Reading a Helical Face on a Short Chain Dehydrogenase, One Mutation at a Time

One tryptophan stands apart at this binding site. It is the very last residue of the target chain and sits in a loop, while every other target residue at the site belongs to a helix. A flat, greasy ring like that can give a binder something to cover, but the helices beside it offer a mixture of acids, bases, amides and small hydrophobic patches. A binder has to suit all of them at once.

The target is a short chain dehydrogenase from Actinomycetes, possibly one domain of a longer protein. The binder is a 94-residue helical minibinder. Every structure and every outcome below is computed; none has been measured.

Target sequence: MGLMAAVLIAGADEDAEIARRLVLAGHTVRFAPLDGASAESLDSLDVLVNIGGAAEETFEGAVESAARVLQTYLPLLQRSAVVVNVSGPRDSPSAAAVNIVTVQYAKAFPRMRINAVEQDAGAIVRMAQVGQDGPTGGYFDATGAPLW

Starting binder sequence: MSFVEKQAELAEELFRLQYKKEDGNPKFSAIEENRKIMFIAVLIKVSDMSDEEKLEEYEELLEKAESEGLEEEAKEAYKKLKKKIKKIKKKIKQ

Predicted complex (target, then binder):
Amino acid sequence: MGLMAAVLIAGADEDAEIARRLVLAGHTVRFAPLDGASAESLDSLDVLVNIGGAAEETFEGAVESAARVLQTYLPLLQRSAVVVNVSGPRDSPSAAAVNIVTVQYAKAFPRMRINAVEQDAGAIVRMAQVGQDGPTGGYFDATGAPLW
Amino acid sequence: MSFVEKQAELAEELFRLQYKKEDGNPKFSAIEENRKIMFIAVLIKVSDMSDEEKLEEYEELLEKAESEGLEEEAKEAYKKLKKKIKKIKKKIKQ
Repeated sequence: MGLMAAVLIAGADEDAEIARRLVLAGHTVRFAPLDGASAESLDSLDVLVNIGGAAEETFEGAVESAARVLQTYLPLLQRSAVVVNVSGPRDSPSAAAVNIVTVQYAKAFPRMRINAVEQDAGAIVRMAQVGQDGPTGGYFDATGAPLW
Repeated sequence: MSFVEKQAELAEELFRLQYKKEDGNPKFSAIEENRKIMFIAVLIKVSDMSDEEKLEEYEELLEKAESEGLEEEAKEAYKKLKKKIKKIKKKIKQ
């Protein structure tokens, strides 16, 4: 990933911890609401951090929240963008939904790096900074270890 | 292929991965069948298709569920899909 990336965080970043770490790493960070309202952005985004699915208690709700963010912001993503979908608790309906959406979009956009990560600020920030040779369609725990 | 046909093929592959059906024994539980239907229905909902196109895809999904005998086994999803069809028909008539 380049030295300065345009990052959009969609969803609740508790204590702005994900944003704080990304800004310290030299990135420009903006926030979007989960309901699909457009962020005022430049011509394109390098990174999308999608948190919406993680908070949902139902499978359907998590699919909708995760997919709606992607559909809203896909037109703004660089062709080689990085997407981090934040997963709910392991083995939850939310985690199942986010994993499925992640693989679906990774197959549809093979130049992008699109991965699911458990809800840990450090793991999310690390995955947000993967290079073009990094994983795609993966599911990672808080330590960065693959779960599948 | 229609949107539903494409998503149904992909969903089969994705759901086998998620629910570990890799041994060539792909029978899904009622919960899993409900989720497959709802997954596709939600993707129709969030798509950029017109309401008329979405209605066509919802009806195709309903027909697919009926052809597979899922009215009872995936009862909750079947009922929700019927409700979505009724709602979007009302919206189109406005």

The tryptophan is W148. The target's helical residues fall into two groups: F59, E60, V63, E64, A67, R68 and Q71, then P93, A96, N99, I100, V103, Q104 and K107. In the starting model, binder helix 1 lies mostly along the second group, with L14 against I100, V103 and Q104, and E13 paired with K107. Helix 2 lies mostly along the first, with R35 on F59, V42 among E60, V63 and E64, and K45 paired with E64. From helix 4, K80 reaches E60. Each round changes one or two binder residues in the parent sequence, which is the best design so far.

Round 1 tries L14M + Q18L, both in helix 1. Predicted affinity is far lower, and the parent sequence stays. L14 had touched I100, V103 and Q104, while M14 keeps only V103. Q18 had a hydrogen bond to N99; L18 gains W148 but cannot make that bond through its side chain. Losing a polar partner may contribute, though the two mutations can't be separated.

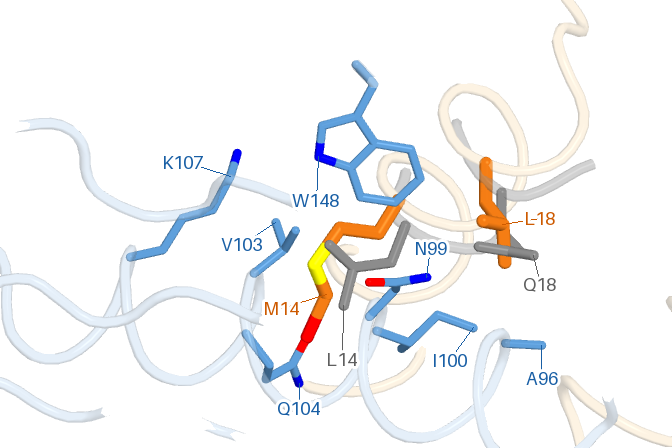
L14M and Q18L on the binder, old side chains in gray and new ones in orange, near target residues A96, N99, I100, V103, Q104, K107 and W148 in blue. Here and below, any dashes link polar atoms that lie close in one sampled model; a bond that most other predictions lack is treated as absent in the text.

Round 2 pairs E13L in helix 1 with L43Q in helix 2. The result is again a far lower predicted affinity, so neither is kept. E13 had formed a salt bridge with K107, and L43 had rested on Q104. The model gives no trustworthy placement for the new pair. Leucine has no charge to offer K107, which is a likely cost, but the share due to L43Q is unknown.

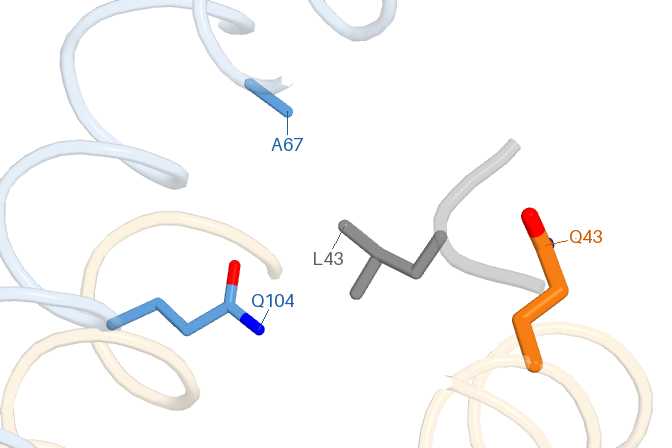
L43Q laid onto the earlier design's pose, with target residues A67 and Q104.

Round 3 is K87E, a charge reversal in helix 4. Predicted affinity falls far below the parent's, and the mutation is dropped. K87 has no steady contact with the target, and the variant's pose is uncertain, so the contacts do not explain the drop.

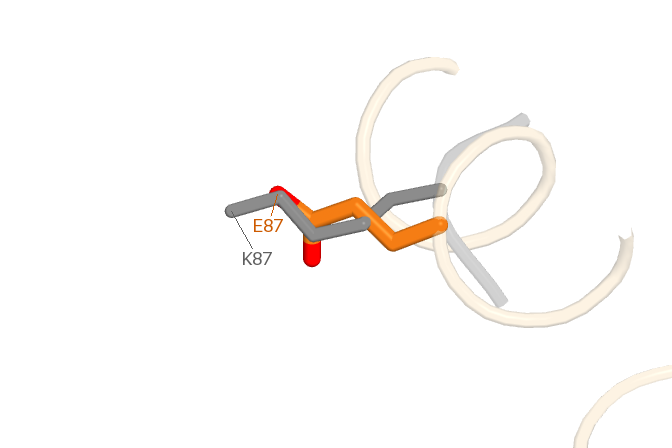
K87E laid onto the earlier design's pose, with no target residue close enough to be drawn.

Round 4 makes M38Q + L43H, both in helix 2. Predicted affinity is higher, and both mutations carry forward into a new parent sequence. Q38 still sits against E60, now with a polar side chain in place of a greasy one. H43 replaces L43's packing on Q104 with a hydrogen bond to it. Nearby, F39 trades V63 for Q104, and Q18 takes over contact with W148 from L17 while letting go of A96. Better-matched polarity is a plausible reason, but the pair shares the credit.

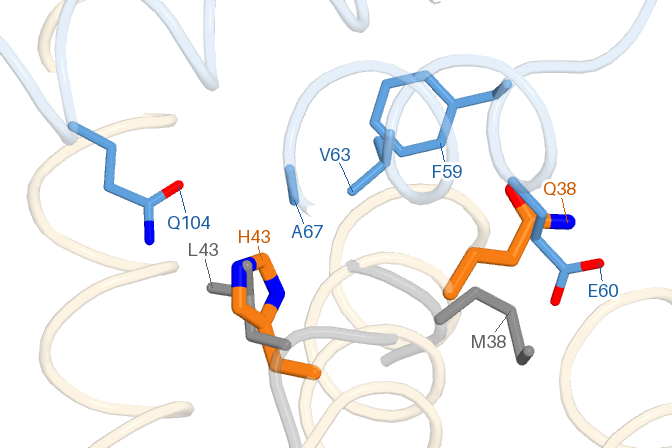
M38Q and L43H, with target residues F59, E60, V63, A67 and Q104.

Round 5 tests R35D, near the start of the helix 2 contacts. The prediction is a far lower affinity, and R35 remains. The arginine had lain against the ring of F59. Aspartate is much shorter and probably covers less of that ring, although the model is unsure where the variant sits.

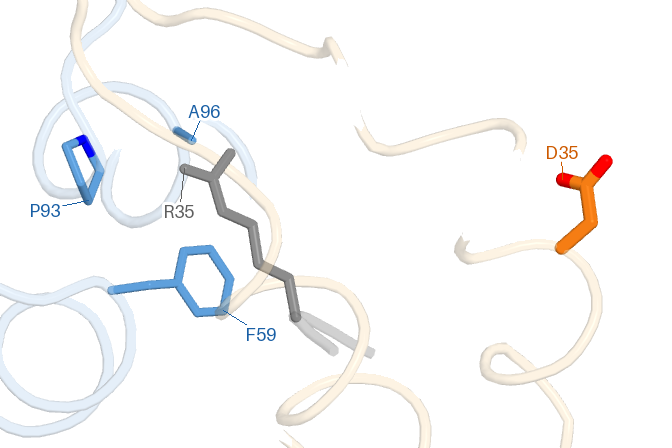
R35D laid onto the earlier design's pose, with target residues F59, P93 and A96.

Round 6 returns to position 43 with H43N. Predicted affinity is far lower, so the histidine stays. H43 hydrogen-bonds to Q104. Asparagine is also polar, but it is smaller and has no ring, which may leave it short of what histidine supplies. No reliable pose is available to check this.

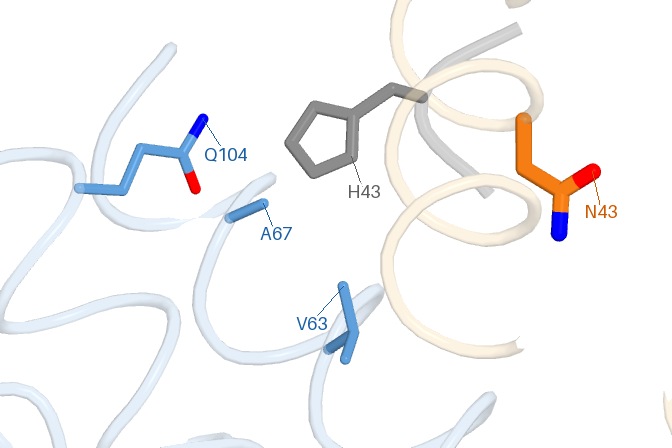
H43N laid onto the earlier design's pose, with target residues V63, A67 and Q104.

Round 7 puts a still smaller polar residue at the same place: H43S. Here too the predicted affinity is far lower, and the parent sequence is unchanged. This time the model does show the outcome at the contact level: S43 makes no lasting contact with the target, and the bond to Q104 is gone. Serine is probably too small for the job.

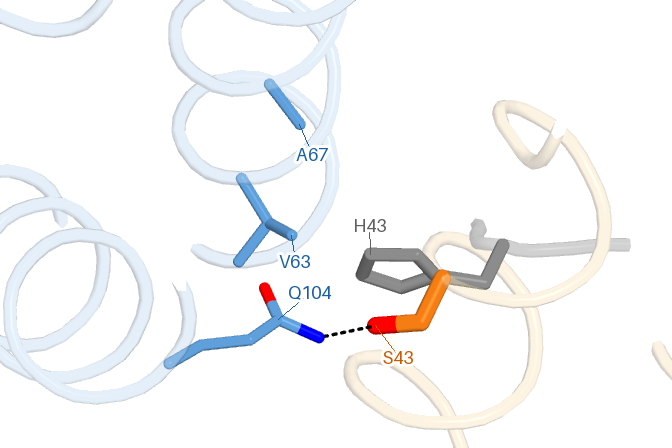
H43S, with target residues V63, A67 and Q104.

Round 8 combines Q18W in helix 1 with F39V in helix 2. Together they bring a far lower predicted affinity and are set aside. Q18 had touched I100 and W148, and F39 had touched I100 and Q104. One side chain grows a great deal while the other shrinks, so a poorer fit is likely, but the uncertain pose cannot say which mutation matters more.

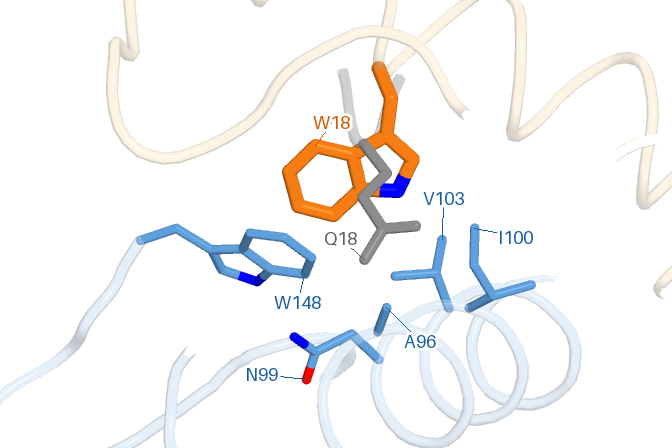
Q18W laid onto the earlier design's pose, with target residues A96, N99, I100, V103 and W148.

Round 9 joins Q38Y and V46E, both in helix 2. Predicted affinity drops far below the parent's, and neither is adopted. Q38 had sat on E60, and V46 on E64 and R68. An acid at 46 could attract R68, but it would also bring a like charge near E64. That repulsion may hurt, yet Q38Y could be just as responsible, and the modelled placement is not dependable.

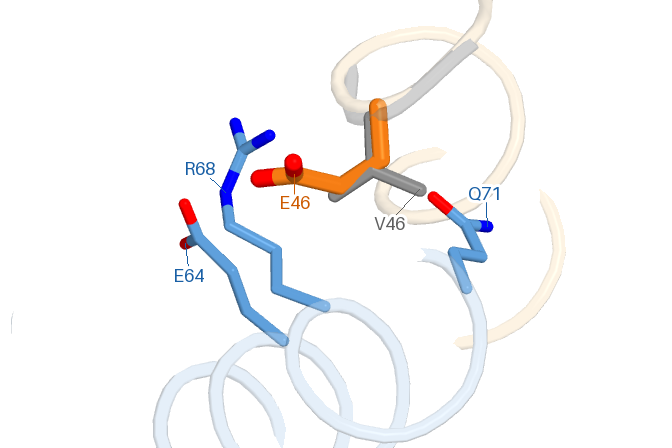
V46E laid onto the earlier design's pose, with target residues E64, R68 and Q71.

Round 10 is M49L, a swap of one greasy residue for another in a loop. The computed affinity is far lower, and M49 is retained. Neither side chain touches the target steadily, and the one recorded change is an added contact between F39 and V63. Nothing there accounts for so large a drop.

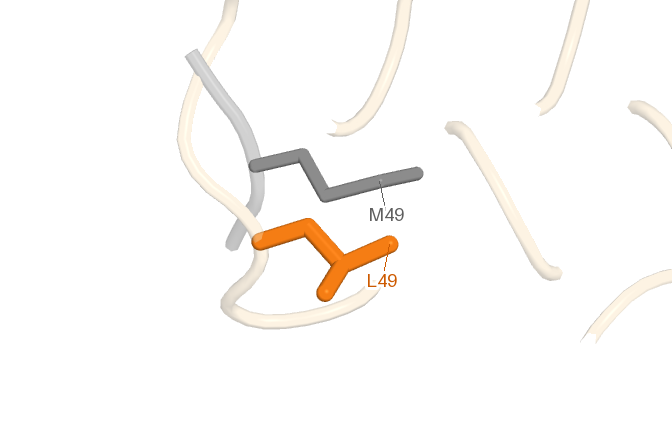
M49L, with no target residue close enough to be drawn.

Round 11 changes position 38 alone, with Q38L. Predicted affinity is far lower, so the glutamine holds its place. Q38 rests on E60. Leucine is similar in size but has no polar group to offer an acid, which is a reasonable explanation, though the variant's pose is not settled.

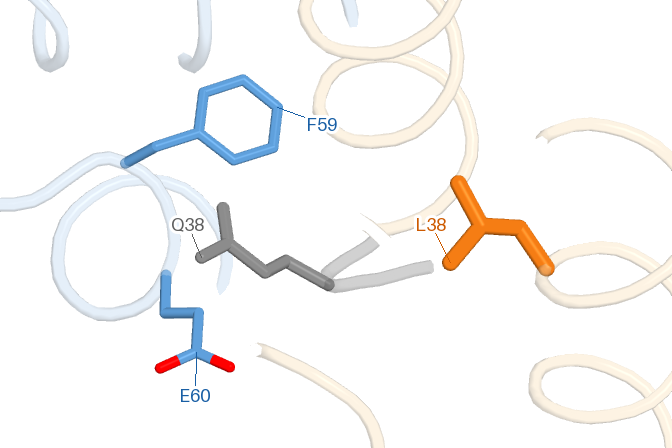
Q38L laid onto the earlier design's pose, with target residues F59 and E60.

Round 12 trims a helix 1 side chain with L14V. The outcome is a far lower predicted affinity, and L14 is kept. V14 still meets I100 and V103 and adds N99 and W148, but it gives up Q104. The neighbors shift too: Q18 leaves both I100 and W148, F39 leaves Q104, and L10 and L17 gain contacts. The smaller side chain may no longer hold the same arrangement, even though the number of partners is not the problem.

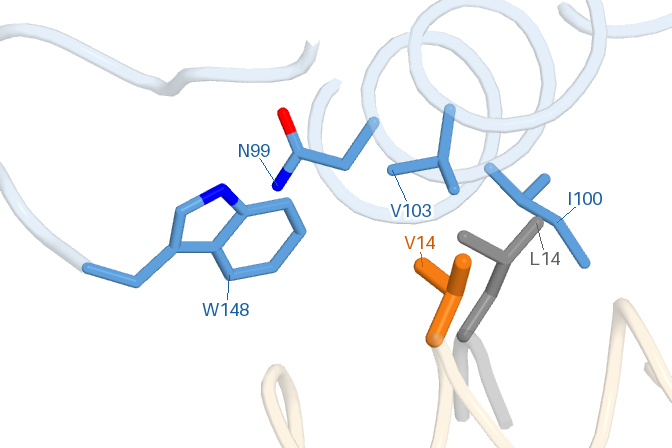
L14V, with the old binder laid onto the new pose, and target residues N99, I100, V103 and W148.

Round 13 alters helix 4 with K80Q + K84R. Predicted affinity is about the same, and the parent sequence is not replaced. K80 had formed a salt bridge with E60; Q80 makes a hydrogen bond to it instead. Position 84 has no steady contact before or after. The hydrogen bond may stand in well enough for the lost charge pair.

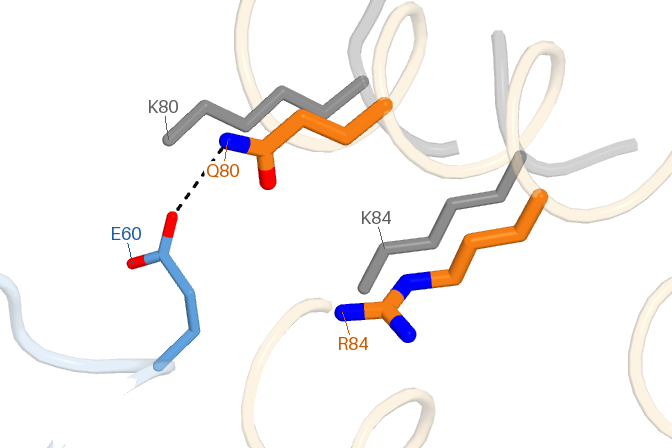
K80Q and K84R, with target residue E60.

Round 14 couples Q38I in helix 2 with E66K in helix 3. Predicted affinity is far lower, and both are rejected. Q38 had been in contact with E60, while E66 had no steady target contact. Isoleucine, like leucine, brings no polarity to the acid, but E66K changes a charge at the same time and the pose is unclear, so the blame stays shared.

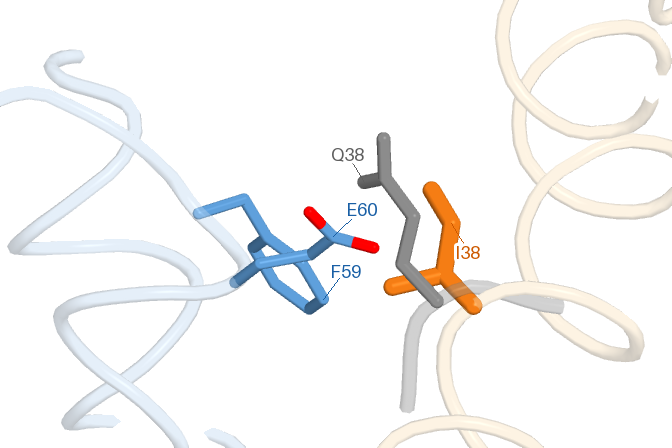
Q38I laid onto the earlier design's pose, with target residues F59 and E60.

Round 15 reverses a charge in helix 1 with E13R. The predicted affinity is far lower, and E13 stays. The glutamate had been in a salt bridge with K107; R13 places a second positive charge near that lysine. Repulsion is the likely reason, and new contacts from Q18 to A96 and from H43 to Q104 do not make up for it.

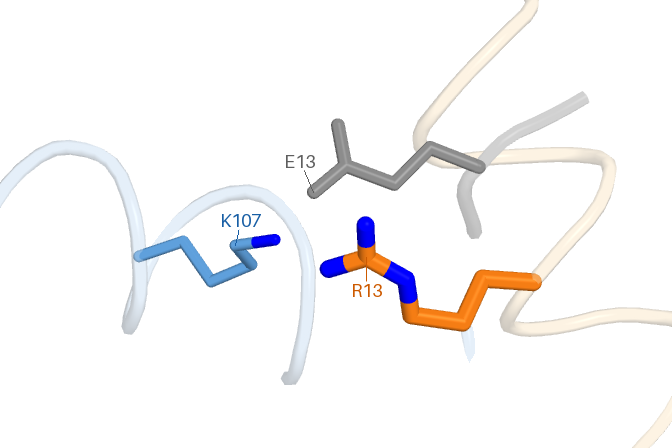
E13R, with target residue K107.

Round 16 tries an aromatic without histidine's polar ring atoms: H43F. Predicted affinity is lower, a plain loss rather than a large one, and H43 remains. F43 touches V63, A67, Q104 and Y105, more residues than histidine did, but the hydrogen bond to Q104 disappears. That lost polar partner probably outweighs the extra packing.

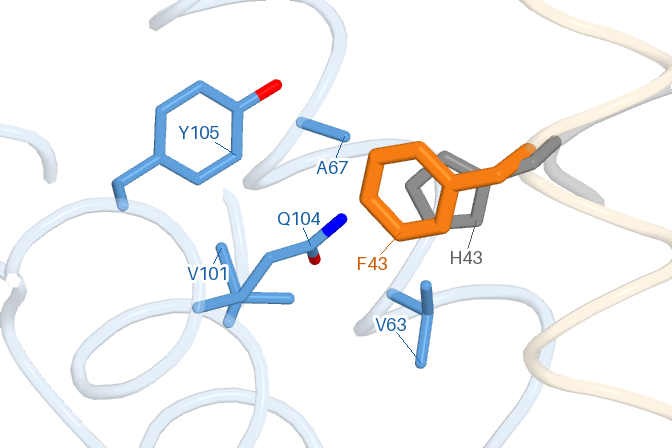
H43F, with target residues V63, A67, V101, Q104 and Y105.

Round 17 changes V46L in helix 2. Predicted affinity is higher, and the leucine joins the parent sequence. V46 had reached E64 and R68; L46 keeps both and adds A67 and Q71. The longer greasy side chain likely covers more of the surface here.

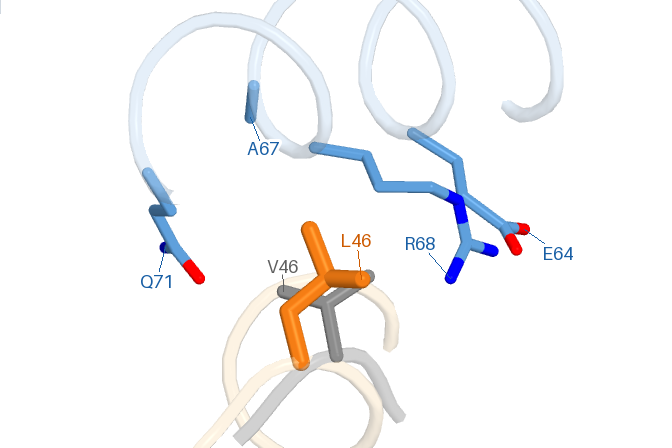
V46L, with target residues E64, A67, R68 and Q71.

Round 18 cuts a helix 4 side chain short with K80A. Predicted affinity is about the same, and K80 stays in the parent sequence. The salt bridge to E60 is lost, and A80 makes no steady contact with the target. That pairing therefore seems to add little to the prediction.

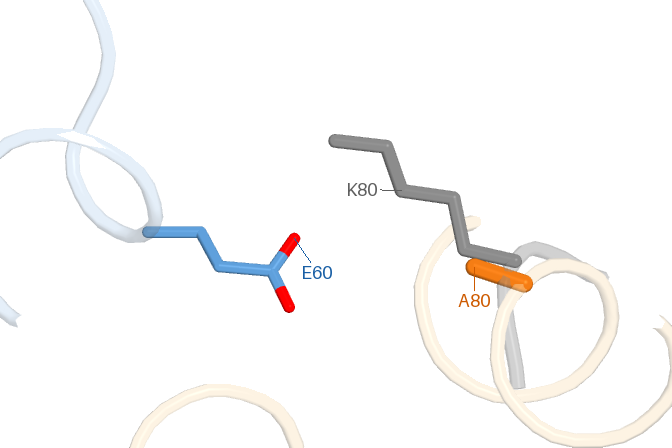
K80A, with target residue E60.

The best design overall is thus the starting binder with M38Q, L43H and V46L, and its predicted affinity is far higher than the start's.

Final binder sequence: MSFVEKQAELAEELFRLQYKKEDGNPKFSAIEENRKIQFIAVHIKLSDMSDEEKLEEYEELLEKAESEGLEEEAKEAYKKLKKKIKKIKKKIKQ

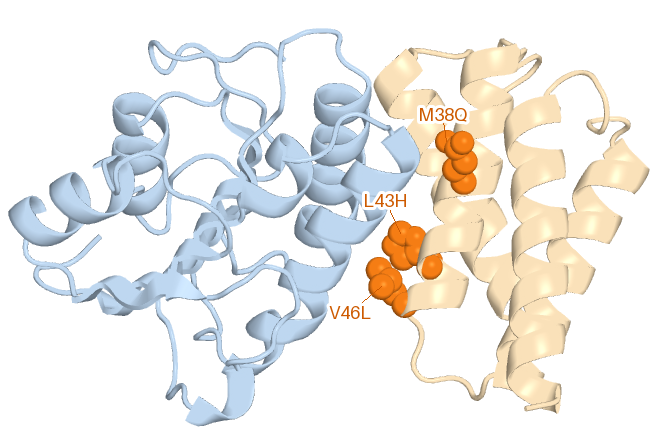
The whole final complex, with the target in pale blue, the binder in pale orange, and the side chains that differ from the start as orange spheres.

What does this target want from a binder? Opposite Q104, the predictions favor histidine at position 43. Asparagine, serine and phenylalanine each do worse alone, which suggests that neither polarity nor an aromatic ring is enough without the other. Against E60, position 38 favors glutamine over leucine; tyrosine and isoleucine also fare badly there, but only alongside other mutations. Along E64, A67, R68 and Q71, position 46 favors a leucine over the shorter valine, while the case against glutamate is clouded by its partner mutation.

On helix 1, an acid at position 13 suits K107, and a positive charge there is best avoided. Leucine at 14 is favored over valine, and R35 over aspartate beside F59. Q18 and F39 look worth keeping, although their replacements were tried only in combinations. The K80 contact with E60 appears dispensable. F15, V42 and K45 were never varied, so their importance rests on modelled contacts alone. Finally, K87E and M49L are a caution: a residue that does not touch the target can still matter greatly to the prediction, for reasons the contacts do not reveal.